The target is uncharacterized protein TK0644 from Thermococcus kodakarensis.

Target sequence: MESEGRRVVHIGLPELTEEQIIEVGELAQRVVIKHVFDALNRSDVKDIEVTTRINRGETLDLELEVYLEVPVFVKVDVERLIDEAVEKAYAAVEKKLREIANEGQDKA

Starting nanobody, numbered sequentially along its chain: DVQLVESGGGLVQPGGSLRLSCAASGFILSSFSMGWFRQAPGKEREFIGSIQKNGNIFFYAVSEKGRFTISRDNSKNTLYLQMNSLRPEDTAVYYCAARSNFRYFSEDSYWGQGTLVTVSS

A model of the two together, with the target as the first chain:
């Protein structure tokens, strides 16, 4: 059983370094992976792919795609699990971005 | 003993495609997070994207989603960057890098020598 989730988040305005952009993207991935493996044993996961894209324009756009495959005998709502993982990841990224923005204001 | 060698660069017309290769020796590529970077003349080095050491976790930071695809062939110990719909602003020296931890790619990472991509009509 396969499911995929996608959400675009527009959070205006901190100016990020490339290093901070990488950190934000990696945070999102860690949160997704942690949520999935908090809910499932590693032996219950046949395959997982997480793709994160960060597009920089007038705003920072974060896109998450999650592919999760479990054996048919594993009783889990895959779509709900992915939705929860993605929501947690966006919340963590939003918090991180606000922390970065506050640090920049303190220096100014 | 660790070595990364990029190849596949060259001159290409706008709208064209190239596949870059990064051959690794002295380590098992799948034990590292691997990334692609580029540096245009007179500009800072730019992160393109990475593949985590698990092989199924991808991060892309270049704004042109879907044009660039990172892949890995563990049997050849080689990382790839497929670049489609190339534009003049993609002209740069392209580098691959390897890191063993989950922090940033840095001067302590392993870096290749680079391969030049020129997109010009």
């Amino acid at each position: 059983m396969e499911s995929e989730g996608r959400r675009v988040v527009h959070i205006g305005l901190p100016e990020l370094t490339e290093e901070q952009i990488i950190e934000v993207g990696e945070l999102a991935q860690r949160v997704v992976i942690k949520h999935v493996f908090d809910a499932l044993n590693r032996s219950d996961v046949k395959d997982i792919e997480v793709t994160t894209r960060i597009n920089r324009g007038e705003t920072l756009d974060l896109e998450l795609e999650v592919y999760l495959e479990v054996p048919v005998f594993v009783k889990v709502d895959v779509e709900r699990l992915i939705d929860e993982a993605v929501e947690k990841a966006y919340a963590a990224v939003e918090k991180k971005l606000r922390e970065i923005a506050n640090e920049g204001q303190d220096k100014a | 003993d660790v070595q990364l060698v990029e190849s596949g660069g060259g001159l290409v017309q706008p709208g064209g495609s190239l596949r870059l290769s990064c051959a690794a020796s002295g380590f098992i590529l799948s034990s590292f997070s691997m990334g692609w970077f580029r540096q245009a003349p007179g500009k800072e080095r730019e992160f393109i994207g990475s593949i985590q050491k698990n092989g199924n976790i991808f991060f892309y930071a270049v704004s042109e989603k879907g044009r660039f695809t990172i892949s890995r062939d563990n049997s050849k110990n080689t990382l790839y960057l497929q670049m489609n719909s190339l534009r003049p602003e993609d002209t740069a020296v392209y580098y691959c890098a390897a890191r063993s931890n989950f922090r940033y790619f840095s001067e302590d990472s392993y870096w290749g020598q680079g391969t030049l991509v020129t997109v010009s009509s």

Every structure here, like every rise, fall or lack of change in binding, is computed rather than measured.

The first mutant combines Q52P, F58Y and F102S. In the binder's CDR2, Phe58 pairs its backbone with target Val50 and Thr52, hydrogen-bonds to Gln29 and rests on Thr51. Binder Gln52 grazes target Glu26 and Gln29, while CDR3's Phe102 grazes Glu26. Is predicted binding lost?

Result: Yes, it declines sharply, and the starting design remains the reference. No reliable pose emerges. Proline may distort CDR2, but the mutations cannot be judged separately.

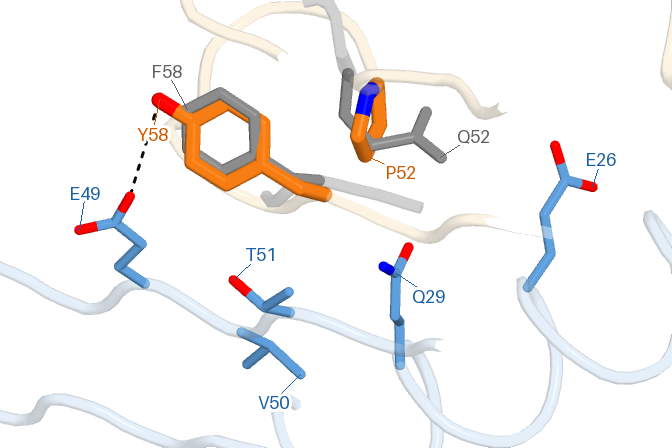
F58Y and Q52P beside target Glu26, Gln29, Glu49, Val50 and Thr51, with old side chains gray, new ones orange and target residues blue. These views use one predicted model apiece and draw its polar contacts as dashes; the text counts only contacts that most of the models share.

Binder Phe59, next to the backbone-paired Phe58, lies against target Ile21, Ile22, Gly25, Thr52 and Ile54, spanning helix and strand. CDR1's Ser33 has no lasting contact. Do S33T, F58Y and F59M improve recognition of the target?

Result: Yes, predicted recognition improves, and this mutant becomes the reference. Tyr58 keeps the old contacts and adds target Glu49. Met59 settles on the target helix at Ile22, Gly25 and Glu26, while binder Thr33 stays unengaged. Flexible methionine may suit that surface better than a rigid ring.

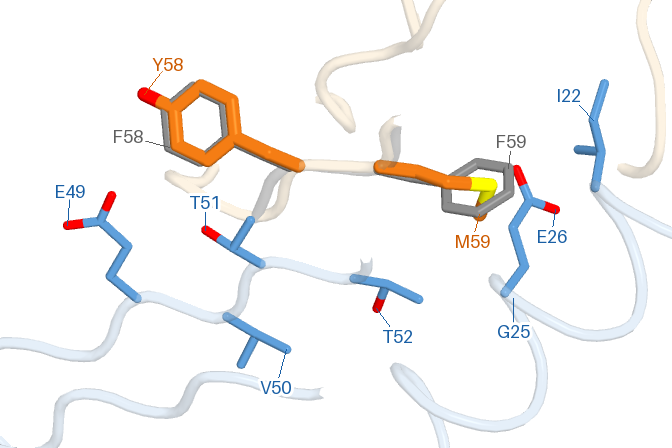
F59M and F58Y with target Ile22, Gly25, Glu26 and Glu49 through Thr52.

Neither Gly55 in CDR2 nor Ser100 in CDR3 holds on to the target. If you were considering ordering the mutant with G55M and S100T, would you expect better or worse binding than the reference?

Result: Better; computed binding improves, and both mutations are carried forward. Met55 reaches target Phe37, whereas Thr100 makes no lasting contact. The added hydrophobic packing is a plausible cause, though neither mutation is tested alone.

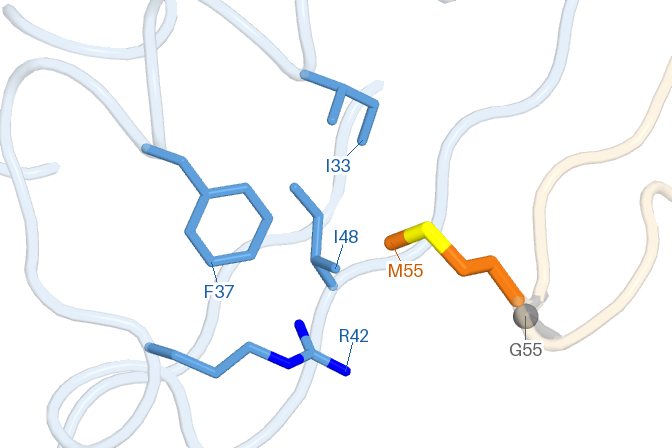
G55M near target Ile33, Phe37, Arg42 and Ile48.

Binder Tyr58 uses its backbone to hydrogen-bond with target Gln29, Val50 and Thr52, and it leans on Thr51. Which word fits binding after Y58P, stronger or weaker?

Result: Weaker, by a large predicted margin, and the binder cannot be placed with confidence. Proline lacks an amide hydrogen and restricts the backbone, so it probably breaks the pairing with the target's strand.

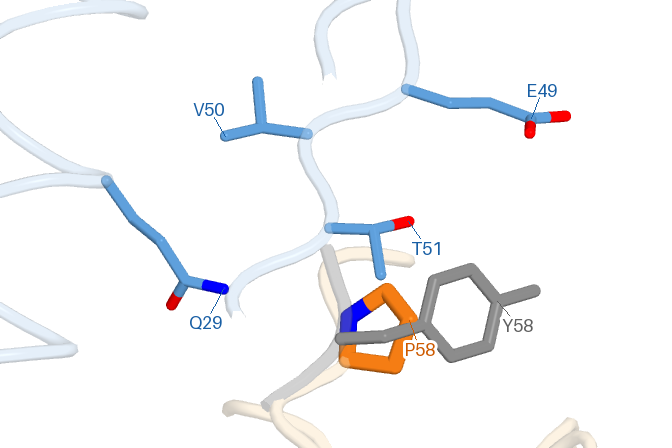
Y58P beside target Gln29, Glu49, Val50 and Thr51.

In the reference, binder Gln52 hydrogen-bonds to Gln29 on the target helix. How would you rate Q52F?

Result: Very harmful, the prediction says. Phe52 finds no stable partner. Contacts appear elsewhere, including binder Met59 with target Ile54 and binder Tyr104 with target Ile22, but they apparently cannot make up for a ring that is unable to replace glutamine's hydrogen bond.

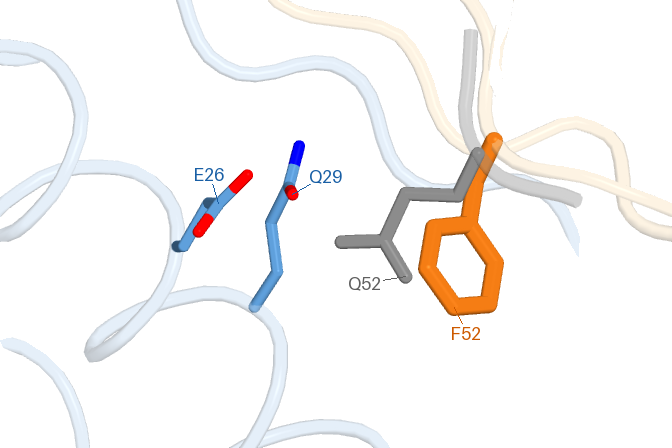
Q52F with target Glu26 and Gln29.

Binder Ile57 nestles among target Gln29, Ile33 and Val50, and CDR3's Tyr104 rests on target Glu19. With I57T and Y104M, does the binder become less sticky?

Result: Yes, much less sticky in the model. Thr57 keeps only target Gln29, while Met104 touches target Glu19 and Ile22. Hydrogen bonds from binder Gln52 to target Gln29 and from binder Asn56 to target Val50 disappear. Smaller, polar threonine probably fills the hydrophobic site poorly, although Y104M may contribute.

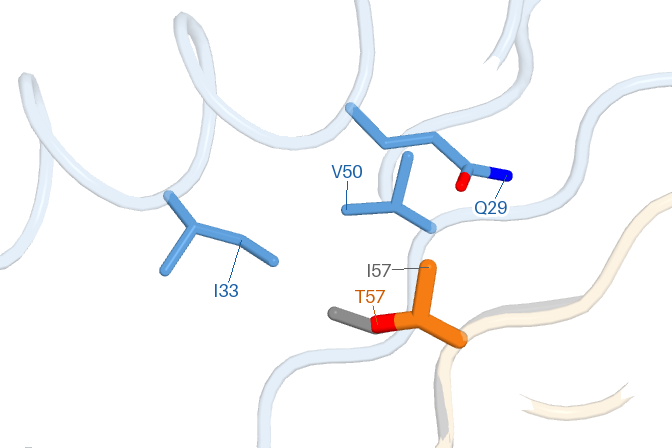
I57T among target Gln29, Ile33 and Val50.

Binder Met55 lies against target Phe37. Is binding lost with M55L, which substitutes a branched hydrophobic side chain?

Result: Yes, predicted binding declines steeply. Leu55 meets target Ile33 instead. In the framework, Phe47 loses target Glu18, while Val62 gains target Arg53 and Ile54. This suggests a shift in how this particular mutant sits, but the contacts do not explain so large a drop.

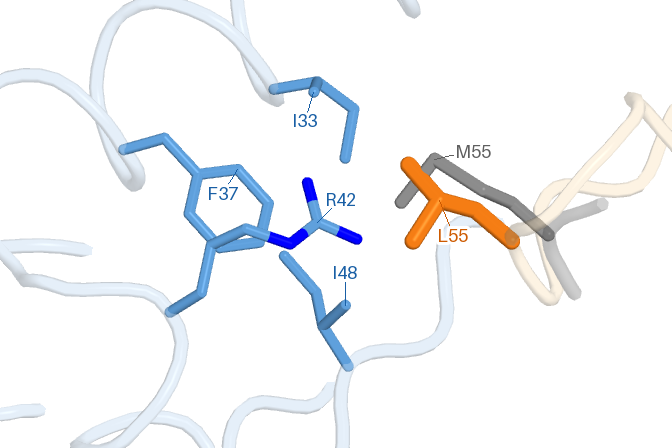
M55L near target Ile33, Phe37, Arg42 and Ile48.

Binder Asn56 and Tyr58 pair with the target strand's backbone, and between them Ile57 contacts target Gln29, Ile33 and Val50. Do N56Y, I57H and Y58S confer improved recognition?

Result: No, modelled recognition worsens greatly, with no dependable pose to inspect. Replacing this whole stretch may remove the side-chain packing that supports the strand pairing, though no single mutation can be blamed.

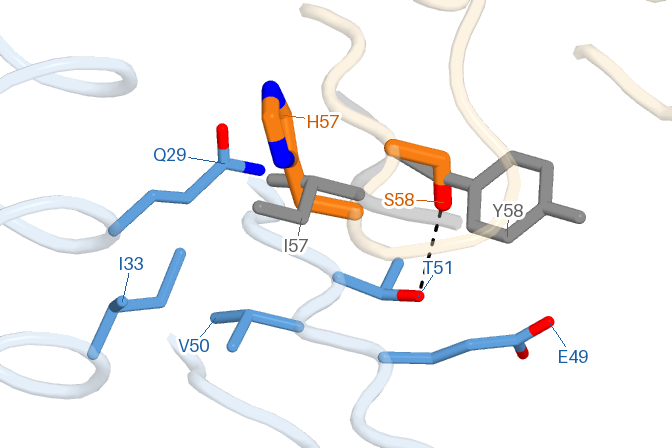
Y58S and I57H with target Gln29, Ile33 and Glu49 through Thr51.

CDR3's Arg99 forms a salt bridge with target Glu26, and binder Ile57 sits against target Gln29, Ile33 and Val50. Before ordering a mutant with I57R and R99W, would you bet on better or worse binding?

Result: Much worse; computed binding drops. Arg57 retains target Gln29 and Ile33 but loses Val50, and Trp99 offers target Glu26 only a hydrogen bond. A charge in a hydrophobic site and the missing ion pair could both hurt, despite a new salt bridge from binder Arg45 to target Glu18.

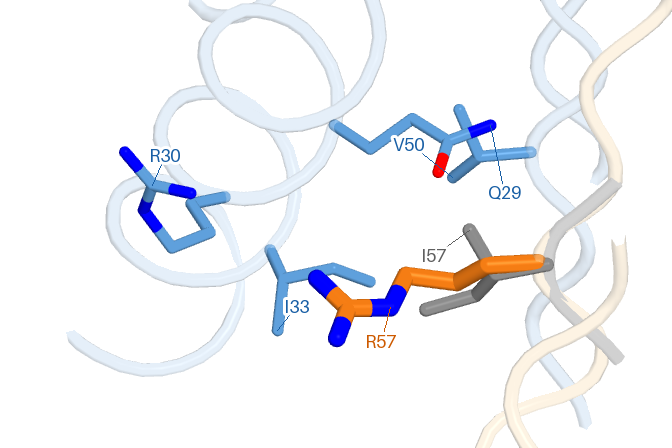
I57R beside target Gln29, Arg30, Ile33 and Val50.

Binder Gln52 bonds to target Gln29, Met59 covers target Ile22, Gly25 and Glu26, and Tyr104 touches target Glu19. Do Q52R, M59F and Y104W make binding stronger or weaker?

Result: Probably weaker, as predicted. Arg52 trades the hydrogen bond for packing against target Ile33, Phe59 adds target Thr52 and Ile54, and Trp104 moves to target Ile22. The bulkier side chains may fit less well, but their individual effects are unresolved.

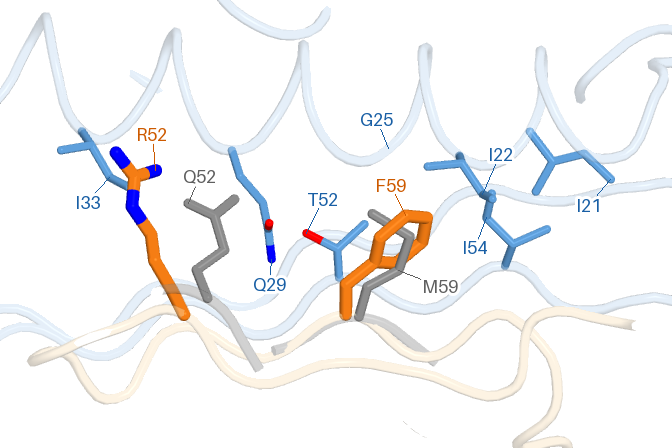
M59F and Q52R with target Ile21, Ile22, Gly25, Gln29, Ile33, Thr52 and Ile54.

Lys53, in the binder's CDR2, has no persistent contact with the target. How does K53P rate as a modification?

Result: Beneficial, most likely; predicted binding improves, and this mutant is the new reference. Pro53 is also out of contact. Neighbouring Gln52 now hydrogen-bonds to target Glu26 instead of Gln29. Proline may steady the loop in a useful shape, though the contacts alone do not account for the gain.

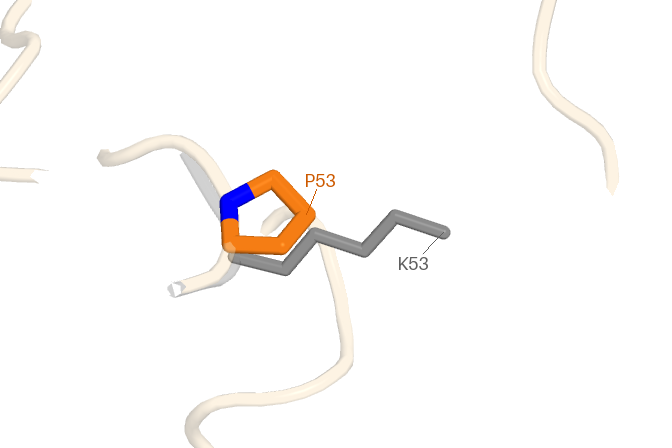
K53P, with no target residue near enough to draw.

Thr33 in the binder's CDR1 only brushes target Glu26. Can you tell whether T33F makes the binder less sticky?

Result: It is predicted to be about equally sticky, so the reference stands. Phe33 also just brushes target Glu26, and binder Gln52 switches back to target Gln29. This peripheral position seems to accept a ring without profiting from it.

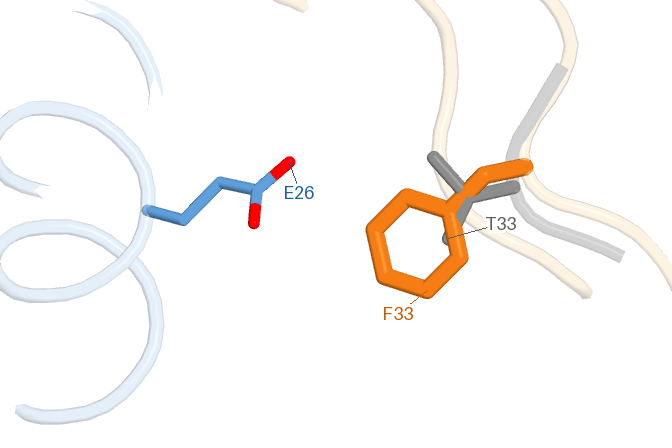
T33F beside target Glu26.

Asn101 and Glu107 lie in CDR3, and neither engages the target steadily. Is binding lost with N101D and E107D?

Result: Yes, computed binding declines slightly. Neither aspartate engages the target either, although new contacts elsewhere include a salt bridge from binder Lys65 to target Glu4. The contacts offer no clear explanation; N101D's added negative charge might be unwelcome near an acidic target.

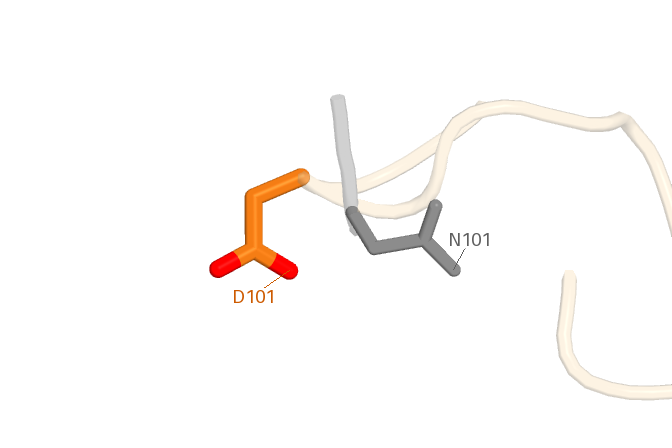
N101D, with no target residue within drawing distance.

Binder Ile57 bridges the target's helix, at Gln29 and Ile33, and its strand, at Val50. Does I57G improve recognition?

Result: No, predicted recognition is far worse. Gly57 scarcely reaches target Gln29 and Val50, and loses Ile33. Because the mutation comes alone, it shows that this position matters, probably because glycine leaves a hydrophobic gap and loosens the paired backbone.

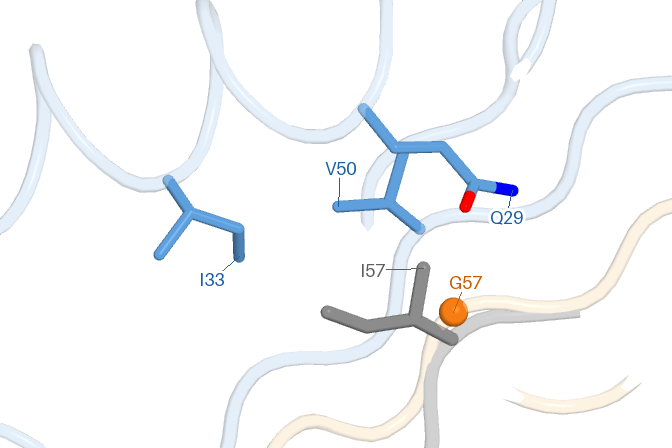
I57G among target Gln29, Ile33 and Val50.

Binder Met59 rests on target Ile22, Gly25 and Glu26, while CDR3's Thr100 and Phe102 lack lasting contacts. Suppose you order M59F, T100S and F102S together: should binding be better or worse than the reference?

Result: Worse; modelled binding drops. Phe59 contacts target Ile21, Ile22, Thr52 and Ile54, giving up Gly25 and Glu26, and neither serine finds a partner. Binder Lys65 also approaches target Arg53, where like charges may repel. Any of the mutations could contribute.

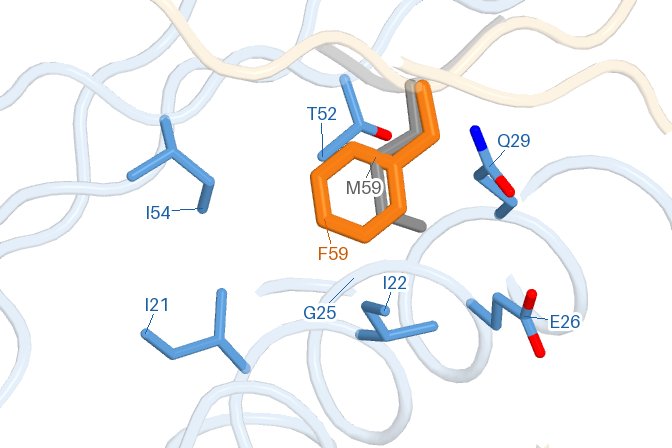
M59F with target Ile21, Ile22, Gly25, Glu26, Gln29, Thr52 and Ile54.

Binder Gln52 hydrogen-bonds to target Glu26, and Q52H substitutes a polar ring. Which do you pick for its binding, stronger or weaker?

Result: Weaker, and greatly so in the prediction. His52 holds no contact, binder Tyr58 loses target Glu49, and binder Met59 loses target Glu26. Polarity alone seems insufficient; glutamine's reach and flexibility probably position the bond.

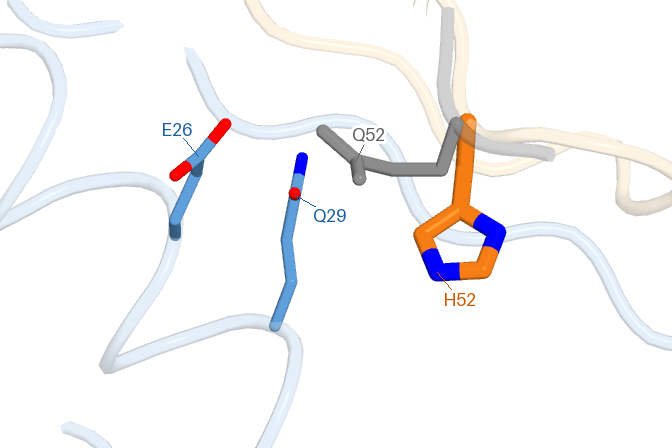
Q52H with target Glu26 and Gln29.

Now take M59F by itself, replacing the binder methionine that lies on target Ile22, Gly25 and Glu26. What rating would you give it?

Result: Harmful, most likely, as computed binding falls. Phe59 keeps those partners and adds target Ile21, Thr52 and Ile54. However, binder Tyr58 loses target Glu49, and binder Lys65 again nears target Arg53. The ring may nudge the surrounding interface into a poorer arrangement despite touching more of the target.

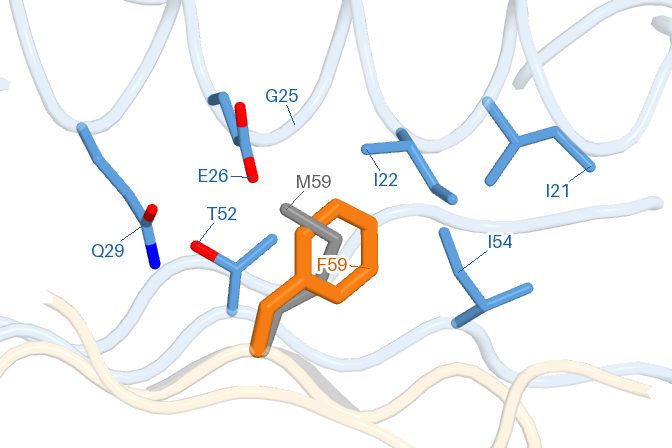
M59F against target Ile21, Ile22, Gly25, Glu26, Gln29, Thr52 and Ile54.

In the current reference, binder Met55 rests on target Ile33, and binder Phe102 has no regular partner. With M55L and F102G, does the binder become less sticky?

Result: No, it is about equally sticky in the model, and the reference is kept. Leu55 skims target Arg42, Gly102 stays unengaged, and binder Arg103 meets the like-charged target Arg30. M55L alone was very damaging earlier, so Pro53 or Gly102 may alter its effect; the contacts do not reveal how.

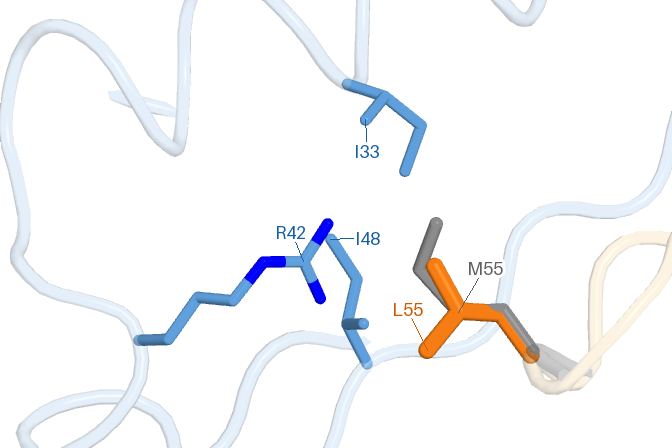
M55L near target Ile33, Arg42 and Ile48.

The best design overall is the reference established by K53P, carrying S33T, K53P, G55M, F58Y, F59M and S100T. Its interface is confidently modelled, and it is predicted to bind far better than the starting nanobody.

Final sequence: DVQLVESGGGLVQPGGSLRLSCAASGFILSSFTMGWFRQAPGKEREFIGSIQPNMNIYMYAVSEKGRFTISRDNSKNTLYLQMNSLRPEDTAVYYCAARTNFRYFSEDSYWGQGTLVTVSS

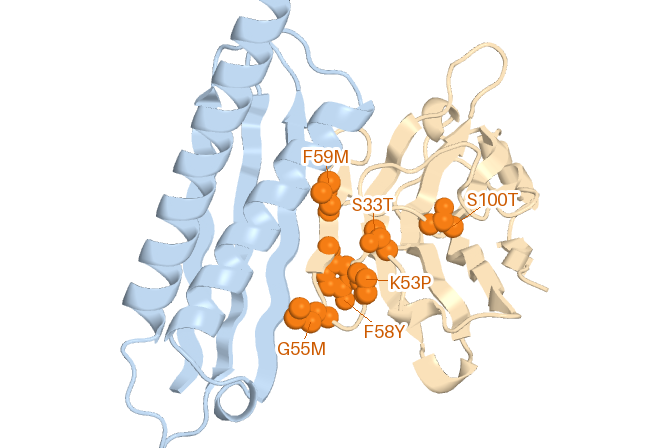
The whole final complex, with the target pale blue, the binder pale orange and side chains that differ from the start as orange spheres.

The predictions favor a binder that pairs with the target's strand while covering the adjacent helix. Binder Asn56, Tyr58, Tyr60 and Val62 supply backbone hydrogen bonds to target Val50, Thr52 and Ile54. Along the helix, binder Phe47 meets target Glu18 and Ile22, Tyr104 meets target Glu19, and positively charged Arg99 pairs with target Glu26.

Within CDR2, they favor hydrophobic isoleucine at 57 against target Ile33 and Val50, flexible methionine over phenylalanine at 59, and glutamine at 52 to bond with target Glu26 or Gln29. Proline suits binder position 53, and methionine is the safer choice at 55, where leucine's effect depends on context. They disfavor proline at binder position 58, rings at 52, and small or polar replacements at 57, even when new contacts appear elsewhere.